Interviewer: The target is an SHSP domain-containing protein from Ignicoccus.

Target sequence: MVRVSPNGKAEPLHTVFDLPDRVEILIDLPLADEKSLTVSLYQKTLKVRAKLREKILIGGYEVEEYVKIMKIPEDVDEEYELEIVNREGPIVVIVFPKAARP

Starting binder: YPPPPYILYQLLYNIIKFIANKILKALESSSDDELYEYIEVLEYLVNIFEYLERRYEREEEEDEFERFYFRNFINILEVVIKRIKRALRRRRRA

The two are predicted to dock like this:
Amino acid sequence: MVRVSPNGKAEPLHTVFDLPDRVEILIDLPLADEKSLTVSLYQKTLKVRAKLREKILIGGYEVEEYVKIMKIPEDVDEEYELEIVNREGPIVVIVFPKAARP
Amino acid sequence: YPPPPYILYQLLYNIIKFIANKILKALESSSDDELYEYIEVLEYLVNIFEYLERRYEREEEEDEFERFYFRNFINILEVVIKRIKRALRRRRRA
Repeated sequence: MVRVSPNGKAEPLHTVFDLPDRVEILIDLPLADEKSLTVSLYQKTLKVRAKLREKILIGGYEVEEYVKIMKIPEDVDEEYELEIVNREGPIVVIVFPKAARP
Repeated sequence: YPPPPYILYQLLYNIIKFIANKILKALESSSDDELYEYIEVLEYLVNIFEYLERRYEREEEEDEFERFYFRNFINILEVVIKRIKRALRRRRRA
């Protein structure tokens, strides 16, 4: 569910695919400016930000930026691959390989 | 009154996520013919959701709520299609 707040930020929709060899996290950023996209990972906390090209109304609130902050699964390697799908309304796919067993 | 559309969209989202997850988990064990059939069904669903997205855009409400969910459905399906095509390409090399 898209969560919005009166501070101009919205939490985008995300989908987690837990696969045998990896976890893929899709973050949907409709109408966002791809050039403003930032992805960072610190202490197993993933942060994704992107500005919209212009303010829009979502659920009755004006929104100008997406912000997603989430924990990644404990059983993945923090070394991830980033894939951007569809440049017009970018989908950020963050691919975490699953950690090798000790 | 009609019922709030977010309940319907959340149900559709859960269904699409479930189907996508099942296909992604079955990629390595599916036959080439099964993978091609998955692509045909997924592309058909993409066409339906693209139609619905455009219909809601043309009827123009100020709020982007419905557009976001239909676009999200399309995006999930396109990622799955991309993964299927990638798996098929890998099989041609083996």

Designer: The structures and binding effects here may be plausible, but all are computed and none is measured.

Interviewer: The first candidate is I76F, in the binder's third helix, where isoleucine only grazes the target's T15, F17 and L26. What happens?

Designer: It is expected to hurt badly, and no reliable bound arrangement emerges. Light contact need not mean spare room: a rigid aromatic ring may be too large to fit between the helix and these target strands. The starting design remains the template.

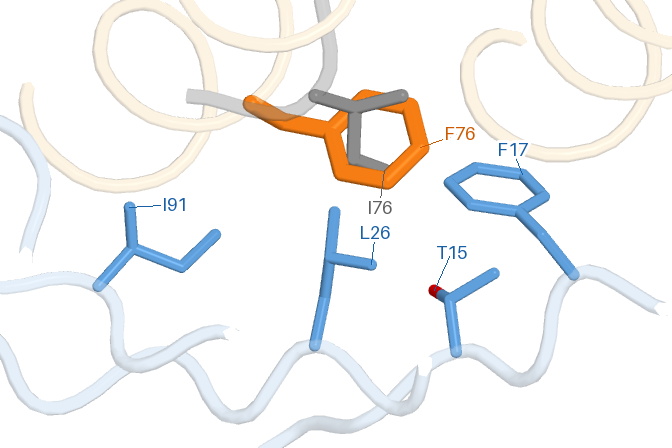
Close-up of I76F with target T15, F17, L26 and I91, showing the old side chain in gray, the new one in orange and target residues in blue. Each close-up shows one of several predicted models, with close polar atoms joined by dashes; only those that persist from model to model count as bonds in the text.

Interviewer: What about I23M, in the first helix? That isoleucine has no consistent contact with the target.

Designer: Predicted binding is essentially unchanged, so the template stays. Methionine finds no lasting partner either, though binder Y69 picks up target V2. Exchanging similar hydrophobic side chains away from the interface probably matters little.

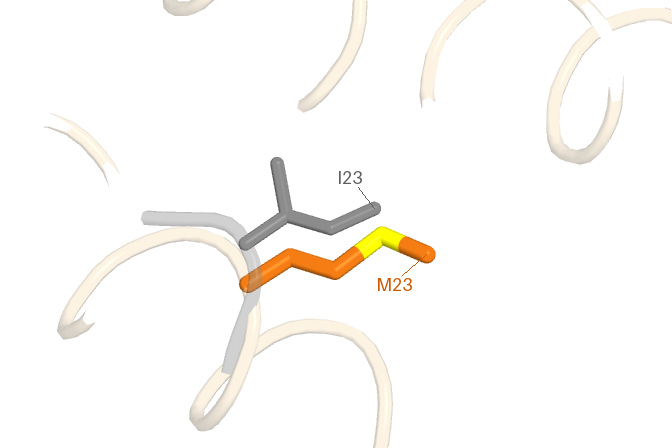
Close-up of I23M, with no target residue near enough to be drawn.

Interviewer: Next is Y69E, in the third helix, where tyrosine rests against target L13.

Designer: This comes out ahead in the prediction and becomes the template. Glutamate only brushes target M1, V2 and L13. Elsewhere, binder Y6 and F65 settle against target M1, and binder N75 gains a hydrogen bond to target N86. Replacing the ring with a slimmer, flexible polar side chain may let the target's N-terminus lie more comfortably against the binder.

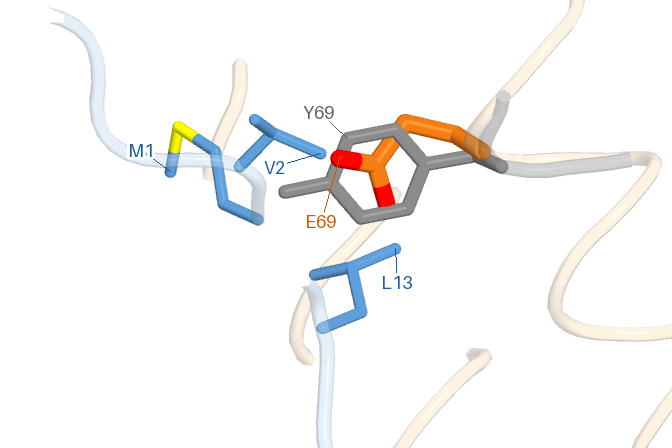
Close-up of Y69E with target M1, V2 and L13.

Interviewer: In the first helix, binder L24 lies against target F17 and L19. How does L24Y fare?

Designer: It is predicted to bind much more weakly, and is dropped. Tyrosine keeps both partners and adds a hydrogen bond to target E24, while binder R83 moves away from the like-charged target R22. Those changes look helpful, so the contacts don't explain the result. The ring may simply fit this hydrophobic patch less well than leucine.

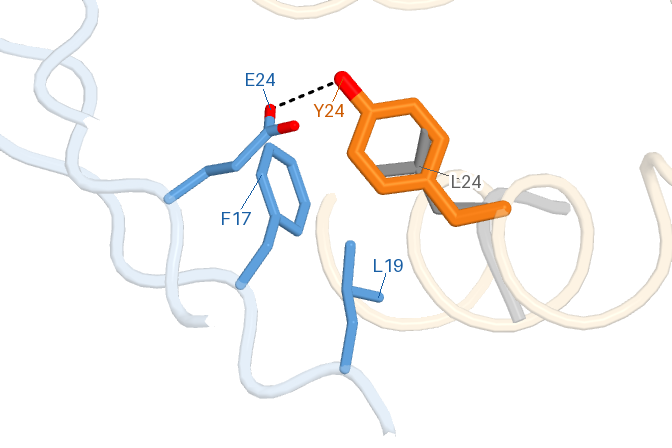
Close-up of L24Y with target F17, L19 and E24.

Interviewer: I23M comes up again, now alongside Y69E. The isoleucine still has no regular partner on the target.

Designer: The prediction hardly moves, and the template keeps isoleucine. Methionine again stays out of the interface. The hydrogen bond from binder N75 to target N86 disappears, which suggests that this bond alone carries little weight.

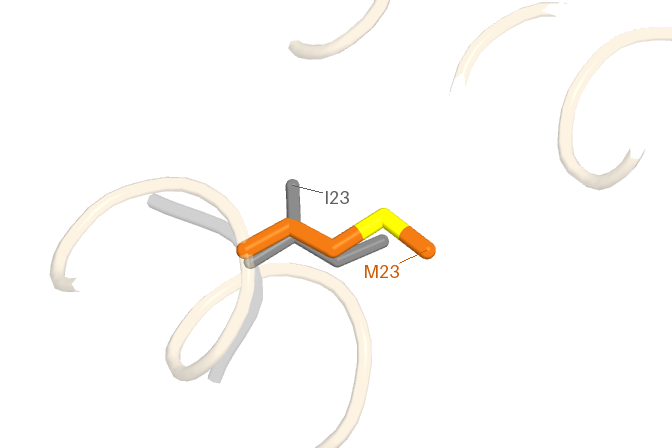
Close-up of I23M, with no target residue within drawing range.

Interviewer: And K17M? This first-helix lysine leans on target T15.

Designer: That substitution is computed to be unfavorable, so lysine stays. Methionine touches target T15 and F17, and binder K82 packs against target E83. However, binder Y13 loses its hydrogen bond to target T15, and binder D63 and N72 lose packing against target L57 and D28, respectively. The added hydrophobic contact may come at the price of shifting the binder.

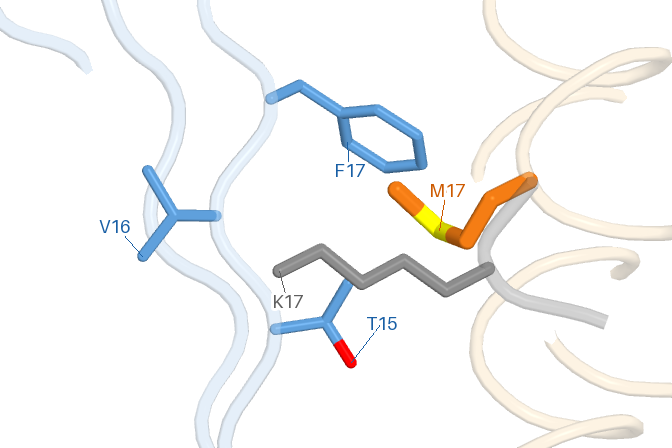
Close-up of K17M with target T15, V16 and F17.

Interviewer: Binder N75, in the third helix, hydrogen-bonds to target D28 and N86 and sits against target I91. What does N75W do?

Designer: It falls far behind in the prediction, with no dependable model of the complex, and is discarded. Asparagine's compact amide can both donate and accept hydrogen bonds. Tryptophan probably cannot reproduce them, and its double ring is likely to crowd the target's strands.

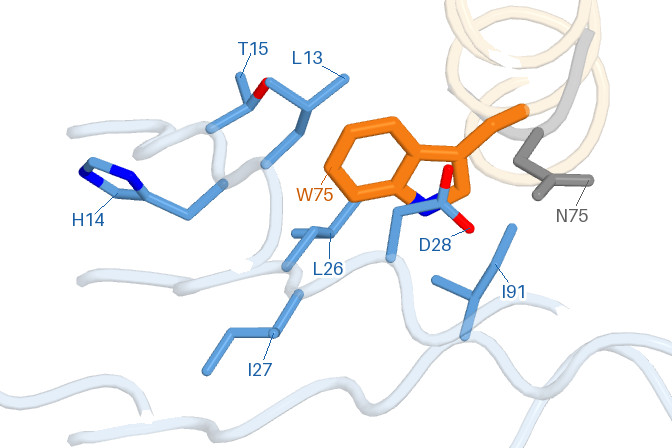
Close-up of N75W with target residues including L26, D28 and I91.

Interviewer: Then L24V, replacing the leucine that contacts target F17 and L19.

Designer: This is expected to be a much weaker binder, so the template holds. Valine still reaches both residues, and binder N75 gains packing on target D28. But binder Y13, N72 and N75 lose their hydrogen bonds to target T15, D28 and N86, respectively. A shorter side chain, branched close to the backbone, may seat the helix differently and disturb distant contacts.

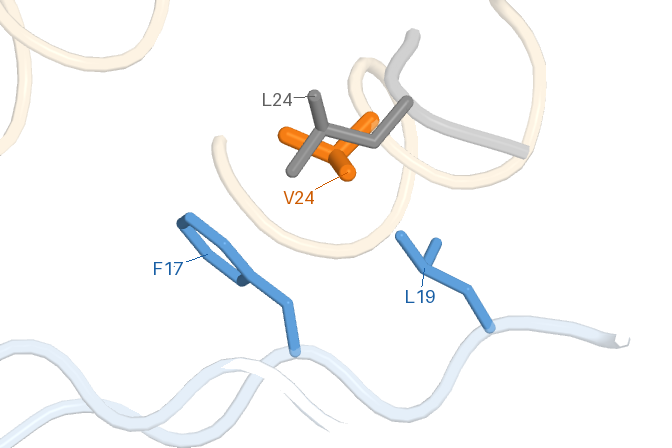
Close-up of L24V with target F17 and L19.

Interviewer: Near the start of the first helix, binder Y6 touches target M1. What about Y6W?

Designer: It comes out about level in the prediction and is not adopted. Tryptophan has no persistent target contact, while binder V79 gains one with target V93. The tyrosine's contact with the end of the target chain seems dispensable.

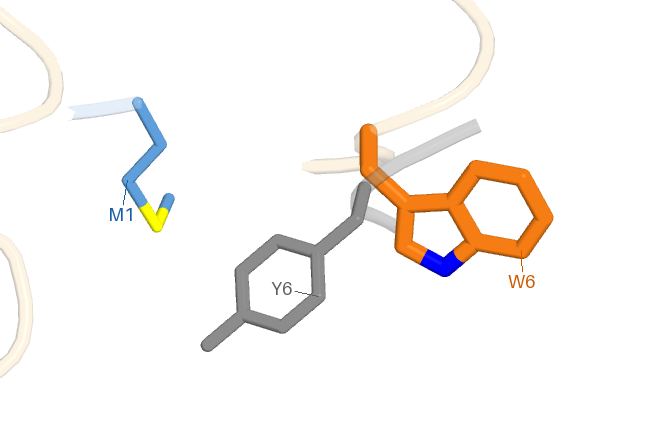
Close-up of Y6W with target M1.

Interviewer: E69S changes the glutamate that lightly touches target M1, V2 and L13.

Designer: That is expected to hurt, so glutamate remains. Serine makes no stable contact, and binder D63 loses its packing on target L57. Removing tyrosine's bulk is apparently not the whole story at this position. Glutamate's reach, its charge or its greater tendency to form a helix could also matter.

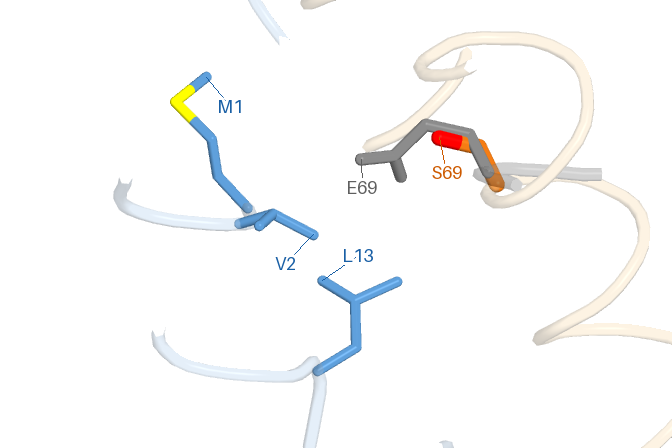
Close-up of E69S with target M1, V2 and L13.

Interviewer: How about L24I, at the leucine facing target F17 and L19?

Designer: The computed effect is strongly unfavorable, and leucine is retained. Isoleucine touches the same residues, and binder Y13 and N75 gain packing on target L13 and D28, respectively. Yet binder N72 loses its hydrogen bond to target D28, and binder K82 its salt bridge to target E83. Isoleucine is the same size as leucine, so together with valine and tyrosine it points to a need for leucine's particular shape.

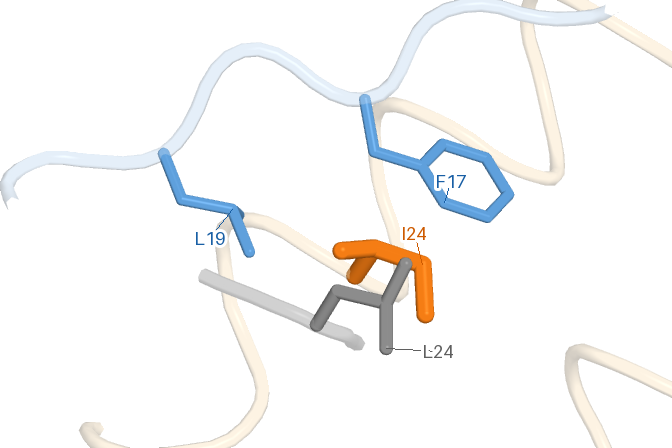
Close-up of L24I with target F17 and L19.

Interviewer: In the third helix, binder V79 nestles among target L26, V85 and I91. What is the outcome for V79R?

Designer: Far weaker binding is predicted, and the binder has no convincing placement on the target. Valine stays. Although the target's acidic E24 and E83 are nearby, the immediate surroundings are hydrophobic, and burying a long, charged side chain there is probably costly.

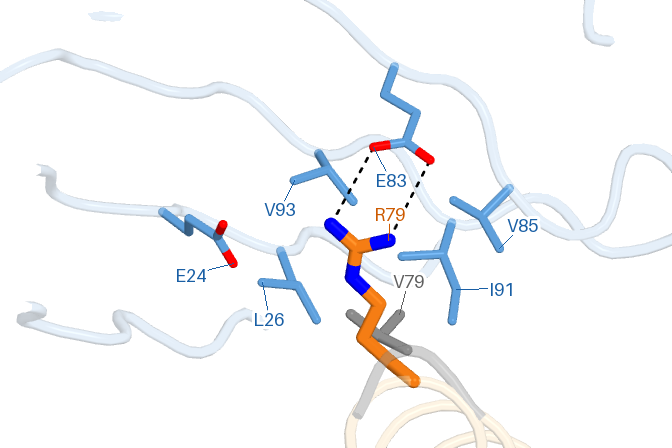
Close-up of V79R with target E24, L26, E83, V85, I91 and V93.

Interviewer: Next, F68I. This phenylalanine, early in the third helix, contacts target P30, L31, I56 and I58.

Designer: It is expected to be a much stronger binder and becomes the template, carrying Y69E with it. Isoleucine keeps target P30, L31 and I58 but gives up I56. Binder F65 now meets target I58, binder R67 meets target L31, and binder Y13 meets target L13, although binder N72 loses its hydrogen bond to target D28. A smaller hydrophobic side chain may let the helix settle closer and bring its neighbors into play.

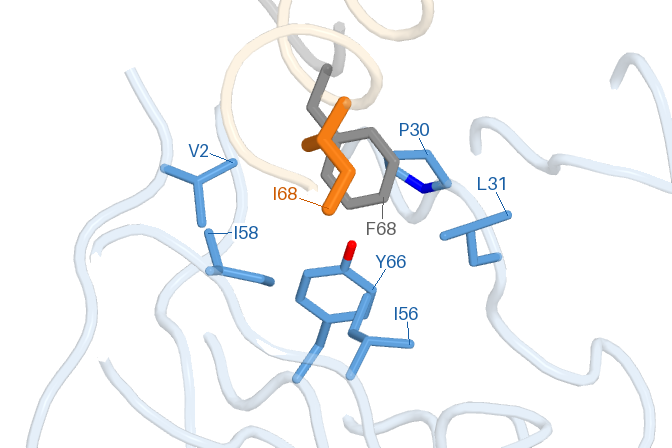
Close-up of F68I with target residues including P30, L31, I56 and I58.

Interviewer: On this template, binder L24 rests on target F17. What does L24Y do here?

Designer: Once more it lands far behind in the prediction and is set aside. Tyrosine touches target F17, L19 and E24, with a hydrogen bond to E24. As before, the contacts don't account for the loss, and touching more of the target is no guarantee of a better fit.

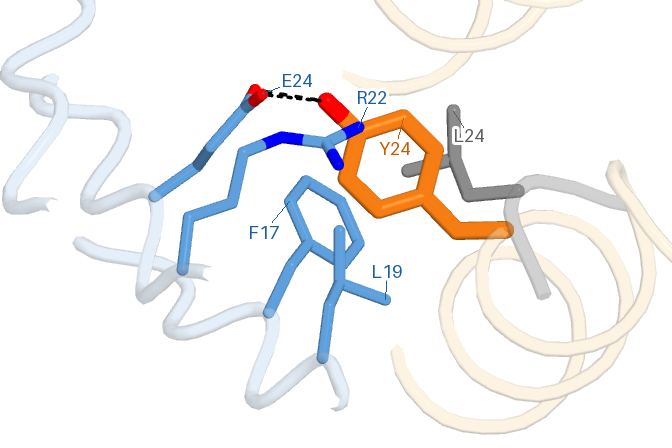
Close-up of L24Y with target F17, L19, R22 and E24.

Interviewer: Binder F65, at the beginning of the third helix, lies against target M1 and I58. What about F65S?

Designer: It is expected to hurt a great deal, so phenylalanine is kept. Serine hydrogen-bonds to the backbone of target G59, but the ring's packing is gone. Binder R67 and I68 also lose target L31, and binder E69 loses a hydrogen bond that it makes in this template to the backbone of target V2. The ring probably anchors this end of the helix in a way a small polar group cannot.

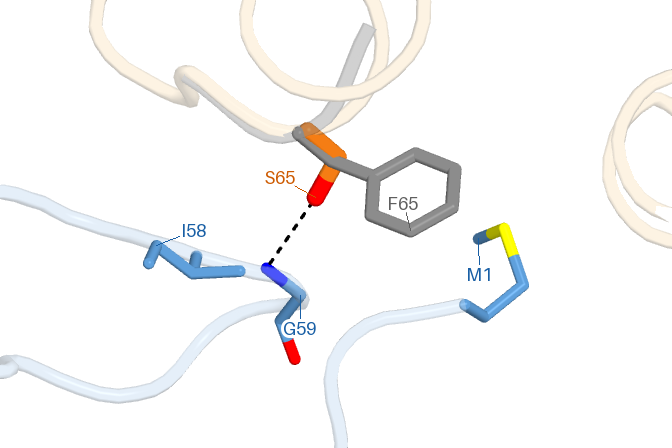
Close-up of F65S with target M1, I58 and G59.

Interviewer: And R71Q, in the third helix, where arginine lies along target P30?

Designer: The candidate is predicted to bind far more weakly, and the template is unchanged. Glutamine still touches target P30, but binder N75 loses a hydrogen bond to the backbone of target G89. Binder I76 and V79 also come away from target L26 and V85, respectively. Arginine's length or charge may help position the helix, though its own contact doesn't show how.

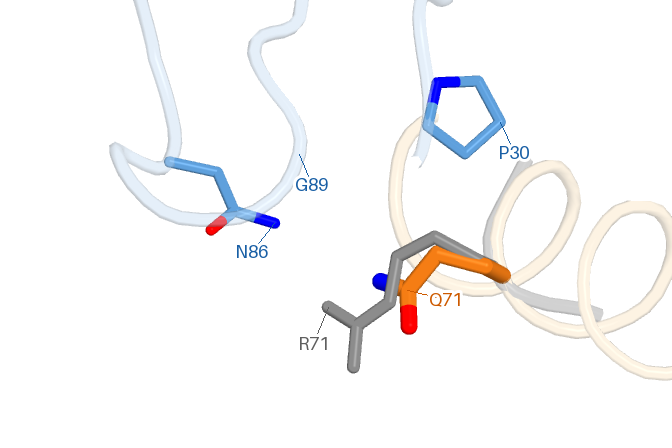
Close-up of R71Q with target P30, N86 and G89.

Interviewer: Which design is best overall?

Designer: The one carrying Y69E and F68I. It comes out far ahead of the start in the prediction, and its interface is modelled with confidence.

Final binder: YPPPPYILYQLLYNIIKFIANKILKALESSSDDELYEYIEVLEYLVNIFEYLERRYEREEEEDEFERIEFRNFINILEVVIKRIKRALRRRRRA

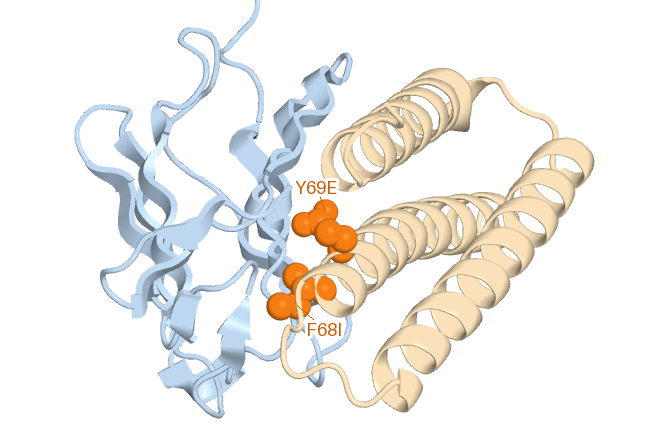
The whole final complex, with the target in pale blue, the binder in pale orange and side chains that differ from the start as orange spheres.

Interviewer: What does this target want from a binder?

Designer: The predictions favor closely fitted hydrophobic side chains, with the third helix carrying much of the interface. That means isoleucine at binder position 68 against target P30, L31 and I58, and phenylalanine at 65 against target M1 and I58. Further along, compact binder I76 and V79 suit the patch around target L26. In the first helix, position 24 calls for leucine against target F17.

Among the binder's polar residues, they favor glutamate at 69 beside the target's N-terminus, asparagine at 75 near target D28, arginine at 71 and lysine at 17. The model also has binder Y13 bonding to target H14 and T15, and binder D63 and E64 bonding to the target backbone from L57 to G60. Binder K82, R83 and R86 form salt bridges with target E83. None of these residues is substituted here, so their importance is untested.

Binder positions 6 and 23 tolerate the similar residues tried. The predictions argue against large rings at 75 or 76, a buried charge at 79, serine at 65 or 69, and giving up a well-fitted side chain for an extra hydrogen bond.